Mutating a helical minibinder against a STAS domain

The surface covered by the binder, on a STAS domain-containing protein from Planctomycetota, was a stretch of helices and adjoining loops, with hydrophobic side chains lying among polar and charged ones. The binder had 69 residues and presented two helices. All structures and outcomes were computed rather than measured, so every effect on binding is a prediction.

Target sequence: MAITCEVFGDVLVAHAPEEVVDDTMSPFTNELSNMAERGQKRIVLQLDQSDTFDSAGLTTLLDFQDSLLELGGHLKLSGLTEVGETIFSMTRLDECFDICESVIDAVQSCQSQ

Starting binder: SGEERERMKADLKDFLEGSKGVVKLYENLIAEAKNDGDKKREEFLKNLFKVIKEMHEVLKKRQEKAIAQ

Computed backbone of the complex, before any changes:
Amino acid sequence: MAITCEVFGDVLVAHAPEEVVDDTMSPFTNELSNMAERGQKRIVLQLDQSDTFDSAGLTTLLDFQDSLLELGGHLKLSGLTEVGETIFSMTRLDECFDICESVIDAVQSCQSQ
Amino acid sequence: SGEERERMKADLKDFLEGSKGVVKLYENLIAEAKNDGDKKREEFLKNLFKVIKEMHEVLKKRQEKAIAQ
Repeated sequence: MAITCEVFGDVLVAHAPEEVVDDTMSPFTNELSNMAERGQKRIVLQLDQSDTFDSAGLTTLLDFQDSLLELGGHLKLSGLTEVGETIFSMTRLDECFDICESVIDAVQSCQSQ
Repeated sequence: SGEERERMKADLKDFLEGSKGVVKLYENLIAEAKNDGDKKREEFLKNLFKVIKEMHEVLKKRQEKAIAQ
């Protein structure tokens, strides 16, 4: 699976799939994990195109954050849509992730850490 | 630490109490969408509620695992 991403210094900005579900998130997070093993450990995930979610996809994202933290990295989320904001708020996933209002804020926050 | 355990117990209790309120809220919202004949909103709310219920269990299990470690 080809991942759309950009690099800003040591911060990797990656774009999440439109569907945050099991079939899409497993290969997506596997590729991000490969990049993290190679040194790309500060990751901002853009969710601006993500409008479909299920519990399996969200669980895969939680598991990826755990794995990234074990590698000494850090995950930030940005660009949540209205649908995404509703799901994260109602599930309290907004308490489990470091969520930023904009990708610029997320990148700057990663670089200061 | 005893303080951290007490805080985690309080957080779990709050989450469980909020889940009962969330169930009632979503039942009311689904009924409103049904009464309005808004099938898209009805299906969206049902799917949203399903995700919320399932993630409640996922987060509960993860909390229990963290406490055990």

Each step mutated the parent, meaning the best design up to that point.

What K13A did in the first step, basically, was leave predicted binding as it was. This helix 1 lysine had no steady target contact, and alanine only grazed target R92. The starting design remained the parent.

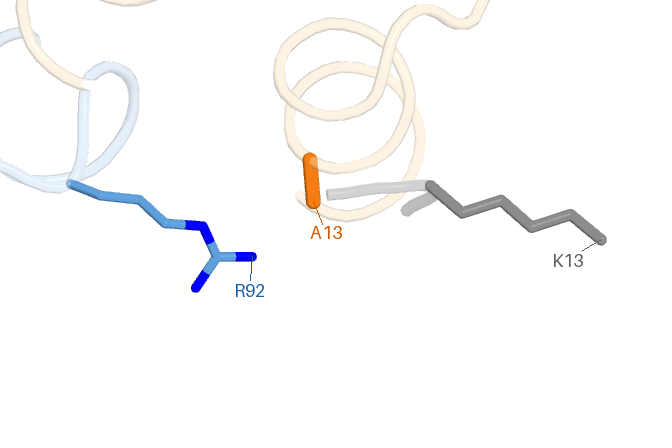
K13A near target R92, with the old binder laid onto the new pose, the old side chain gray, the new one orange and the target residue blue. Each close-up shows one of several predicted models, with close polar atoms joined by dashes; the text goes by what most predictions agree on, which may be fewer bonds.

Once Y26F was in the sequence, predicted affinity was about the same. The tyrosine had merely brushed target M90 and phenylalanine made no lasting contact, so the hydroxyl seemed to matter little. The mutation was dropped.

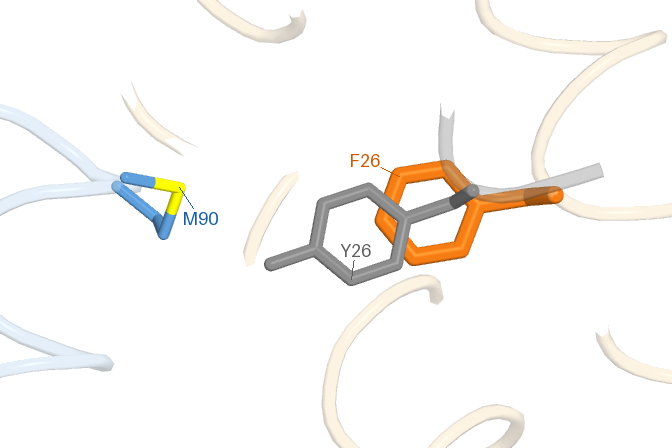
Y26F beside target M90.

For Y26L with H56M, the prediction was much stronger binding. Leucine now packed against target M90, and methionine, replacing a helix 2 histidine with no steady contact, lightly touched it too. Binder D14 gained a salt bridge to target R92, while binder L59 shifted from target C96 to T91. A better hydrophobic fit around M90 was a plausible cause, though neither mutation could be credited alone. This became the parent.

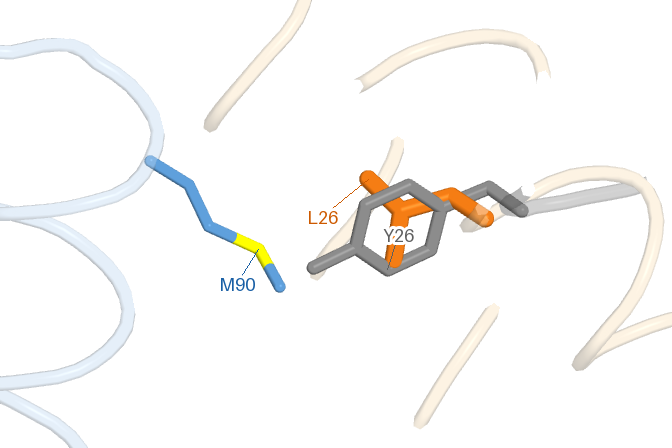
Y26L beside target M90.

The L26V and I52M variant's modelled engagement with the target faded sharply. The shorter valine lost target M90, and methionine at 52 kept M90 but gave up target T91. Either loss could have loosened the packing, and the pair was discarded.

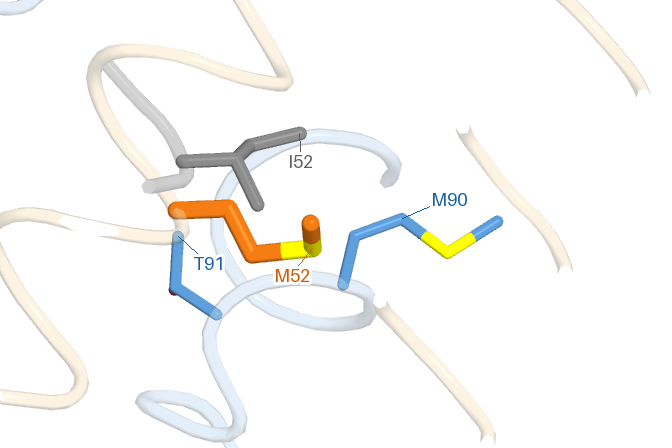
I52M with target M90 and T91.

L48R with E54Q seemed, in the prediction, to hurt binding badly. In the parent, L48 rested on target I87 and E54 hydrogen-bonded to target S55; the variant could not be placed reliably. A charge against a hydrophobic patch, a weaker hydrogen-bond acceptor, or both may have been responsible.

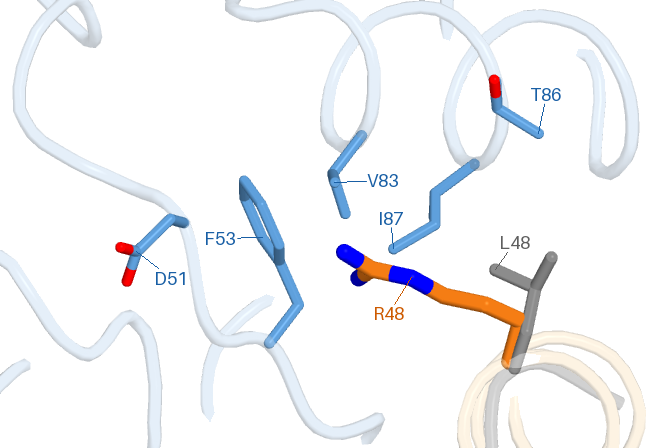
L48R laid onto the parent's pose, near target F53, V83, T86 and I87.

The next step modelled D14Q with M55V, which appeared to impair binding. The salt bridge to target R92 gave way to a glancing contact from the neutral glutamine. Valine kept the methionine's contacts with target S55, T91 and L93 but fell short of L58. The two effects could not be separated, and the parent stood.

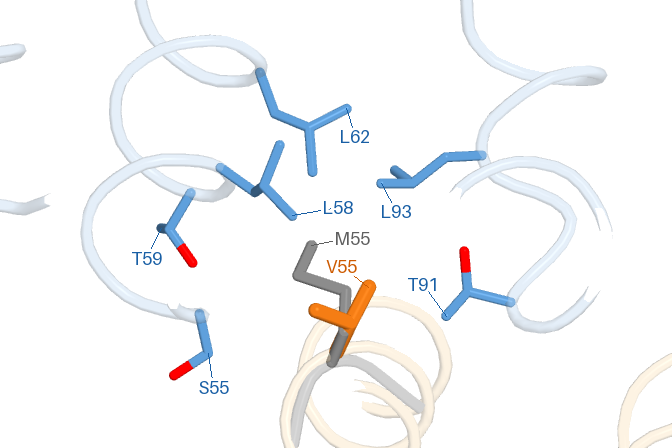
M55V among target S55, L58, T91 and L93.

What F15W and F44E did together was leave predicted binding about level. Tryptophan lay against target R92 as phenylalanine had, while glutamate at 44 gave up the contact with target V83. Binder D14 also lost its salt bridge, suggesting that neither interaction was essential. The pair was not kept.

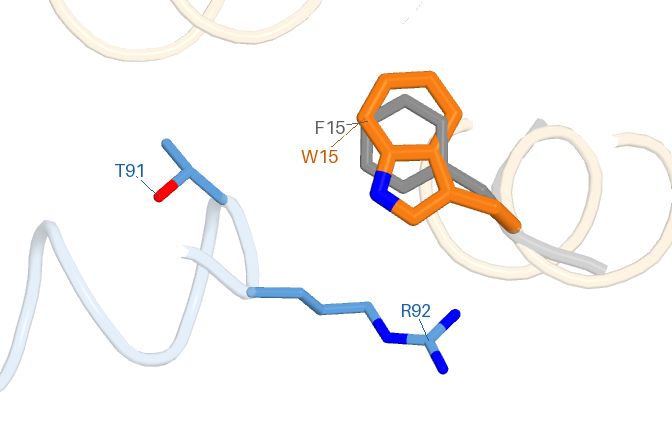
F15W beside target T91 and R92.

With V22A and L26V in place, expected affinity was lower. Both helix 1 positions had packed on target M90; afterwards alanine hardly reached it and valine had no steady contact. Binder I52 and L59 also lost target T91. The smaller side chains probably left M90 poorly covered.

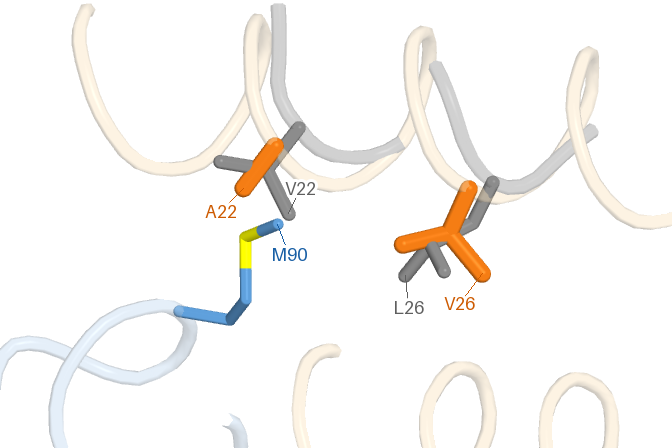
V22A and L26V around target M90.

For F15Y, the predicted call was enhanced binding. The ring still lay on target R92, but tyrosine also packed against target T91 and hydrogen-bonded to its backbone. Binder I52 picked up target I87 and binder M56 picked up T91, although D14 lost its salt bridge. The added hydroxyl plausibly anchored helix 1, since a backbone partner moves less than a long charged side chain. F15Y was carried forward.

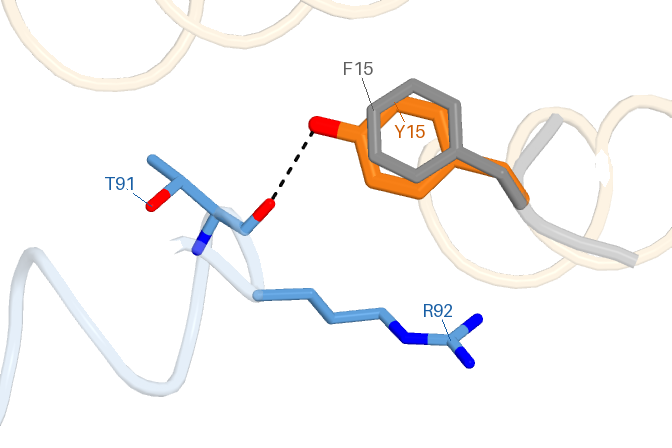
F15Y beside target T91 and R92.

The E54I and R62F variant's engagement was predicted to fall steeply, and no dependable pose emerged. Binder E54 had hydrogen-bonded to target S55, while binder R62 had lain on target L62 and formed salt bridges with D63 and D66. Neither hydrophobic replacement could supply those polar interactions, which probably explained the loss.

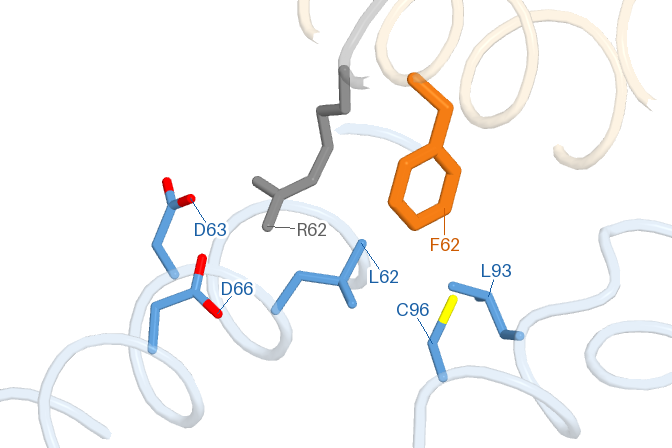
R62F near target L62, D63 and D66.

L26Y with M55V seemed to help modelled binding. The restored tyrosine packed on target M90 as leucine had, valine again lost target L58, and binder L59 moved from target T91 to C96. These contacts did not readily explain the gain. M55V had fared differently alongside D14Q in an earlier parent, and tyrosine's return hinted that H56M had mattered in the third step, though nothing isolated it. Both mutations entered the parent.

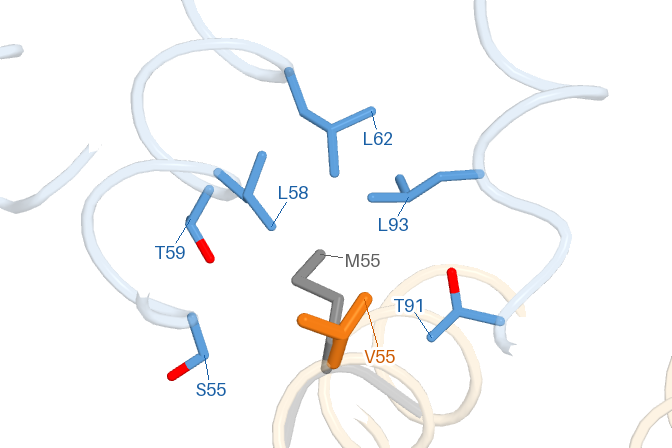
M55V among target S55, L58, T91 and L93.

Modelled next was M8L, which appeared to leave binding unaffected. Neither side chain made steady contact with the target from this part of helix 1, and methionine stayed.

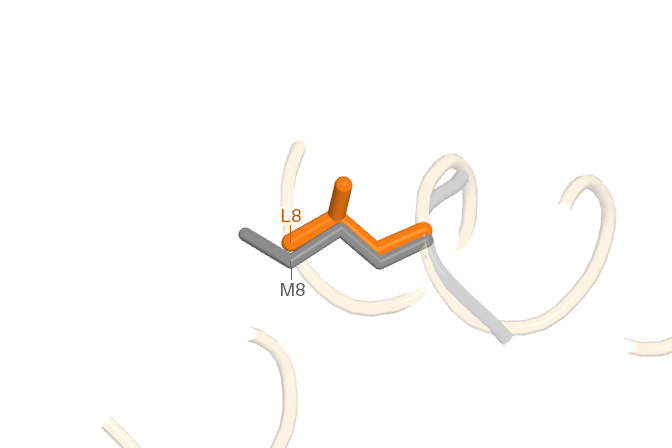
M8L, with no target residue close enough to be drawn.

What L25V and I52T did was greatly reduce predicted binding. Position 25 only skimmed target M90 either way, whereas threonine at 52 kept target M90 and T91 but lost I87. Binder V51 lost I87 too, and binder E54 its hydrogen bond. A smaller, polar residue in the hydrophobic centre was the likelier culprit, though it was not tested alone.

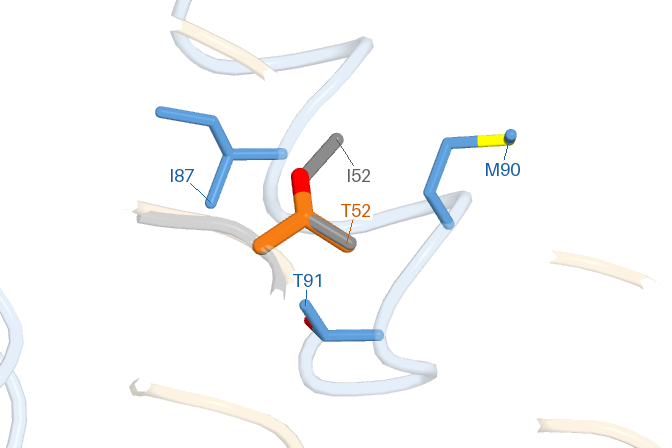
I52T with target I87, M90 and T91.

Once E54I and V58F were in, computed affinity was far lower, with no trustworthy placement of the binder. Isoleucine could not make the glutamate's hydrogen bond to target S55. Phenylalanine may also have crowded a spot where valine had just grazed target S55 and T59.

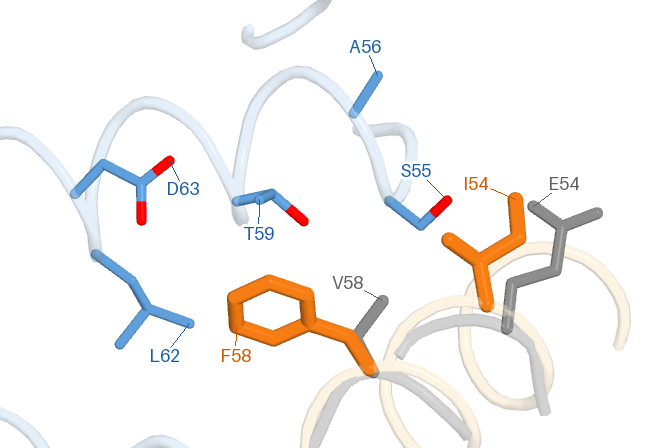
V58F and E54I laid onto the parent's pose, near target S55, A56 and T59.

For R62V, the prediction was much weaker binding, and the pose was uncertain. This single mutation isolated the arginine's importance. Valine presumably lacked both the reach to cover target L62 and the charge to pair with target D63 and D66.

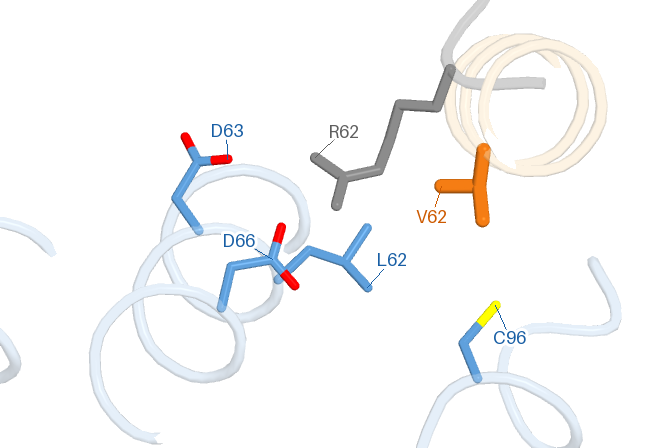
R62V near target L62, D63 and D66.

The E54Y and V55L variant's predicted engagement dropped heavily, leaving no reliable pose to inspect. Tyrosine replaced the carboxylate bonded to target S55, and leucine enlarged a valine seated against target S55, T91 and L93. Since methionine had fitted at binder position 55, suspicion fell more on E54Y, although leucine's branching could have contributed.

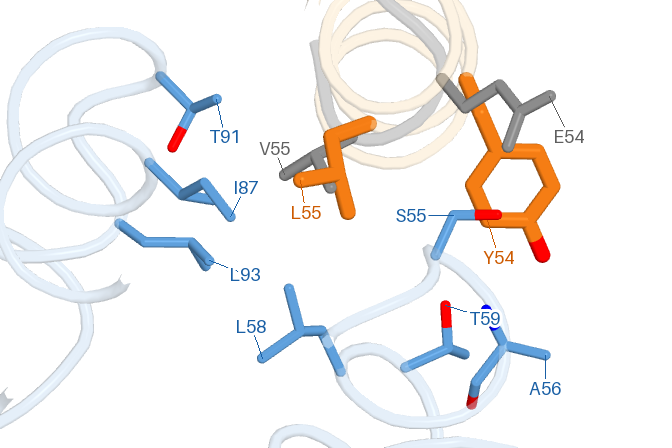
V55L and E54Y laid onto the parent's pose, near target S55, L58, T91 and L93.

F44L with L48I seemed neutral for computed binding. Position 44 lost its faint contact with target V83, and position 48 went from packing on target I87 to brushing T86 and I87. Binder I52 lost I87 as well. This end of the interface apparently tolerated hydrophobic swaps, but the parent was retained.

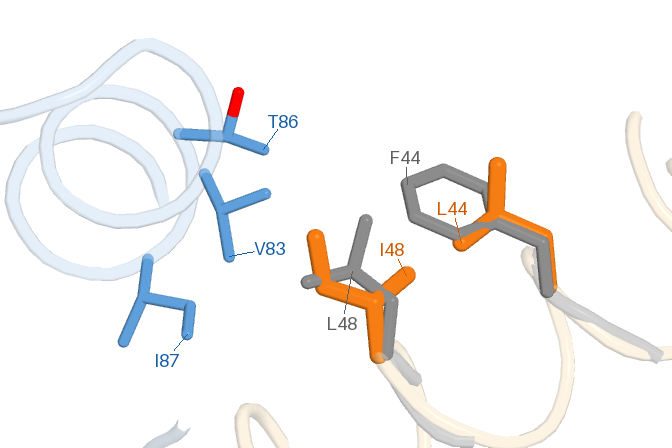
L48I and F44L near target V83, T86 and I87.

When R62H was modelled, it appeared to impair binding severely. Histidine, shorter and mostly uncharged, kept none of the arginine's contacts with target L62, D63 and D66, and binder E54 lost its hydrogen bond to target S55. Polarity alone seemed no substitute for length and charge.

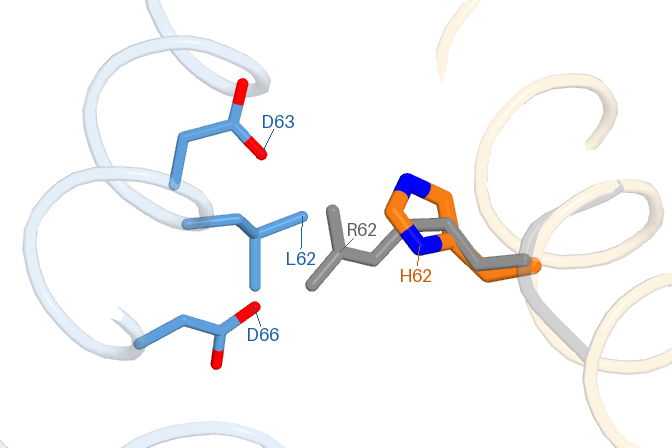
R62H near target L62, D63 and D66.

The best design was therefore the parent from the eleventh step, predicted to bind far better than the start. It carried F15Y, M55V and H56M, with position 26 back at tyrosine.

Final binder: SGEERERMKADLKDYLEGSKGVVKLYENLIAEAKNDGDKKREEFLKNLFKVIKEVMEVLKKRQEKAIAQ

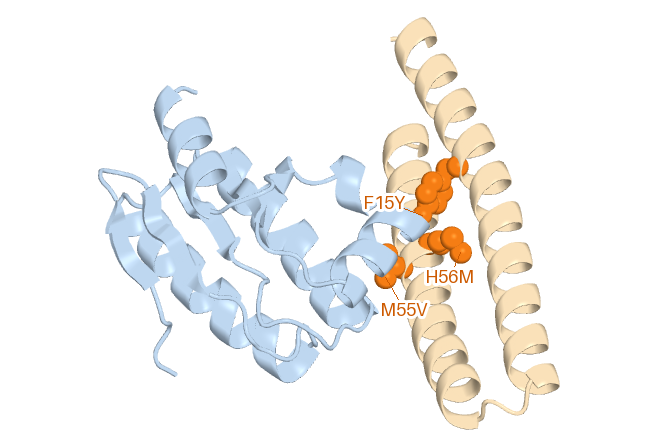
The final complex, with the target pale blue, the binder pale orange and the side chains changed by F15Y, M55V and H56M as orange spheres.

Against this target, the predictions favored a hydrophobic face held by a few polar anchors. On helix 2, binder L48, V51, I52, V55, M56 and L59 covered the patch formed by target F53, I87, M90, T91, L93 and C96. On helix 1, valine at 22 and tyrosine or leucine at 26 covered target M90. The favored anchors were tyrosine at 15 for the backbone of target T91, arginine at 62 for target D63 and D66, and probably glutamate at 54 for target S55, although that glutamate was only ever replaced alongside another mutation. Binder positions 8, 13 and 44 tolerated the changes tried. The predictions argued against replacing R62 or E54 and, on the evidence of paired mutations, against shrinking the side chains around target M90 too far or putting charged or polar residues at binder positions 48 and 52.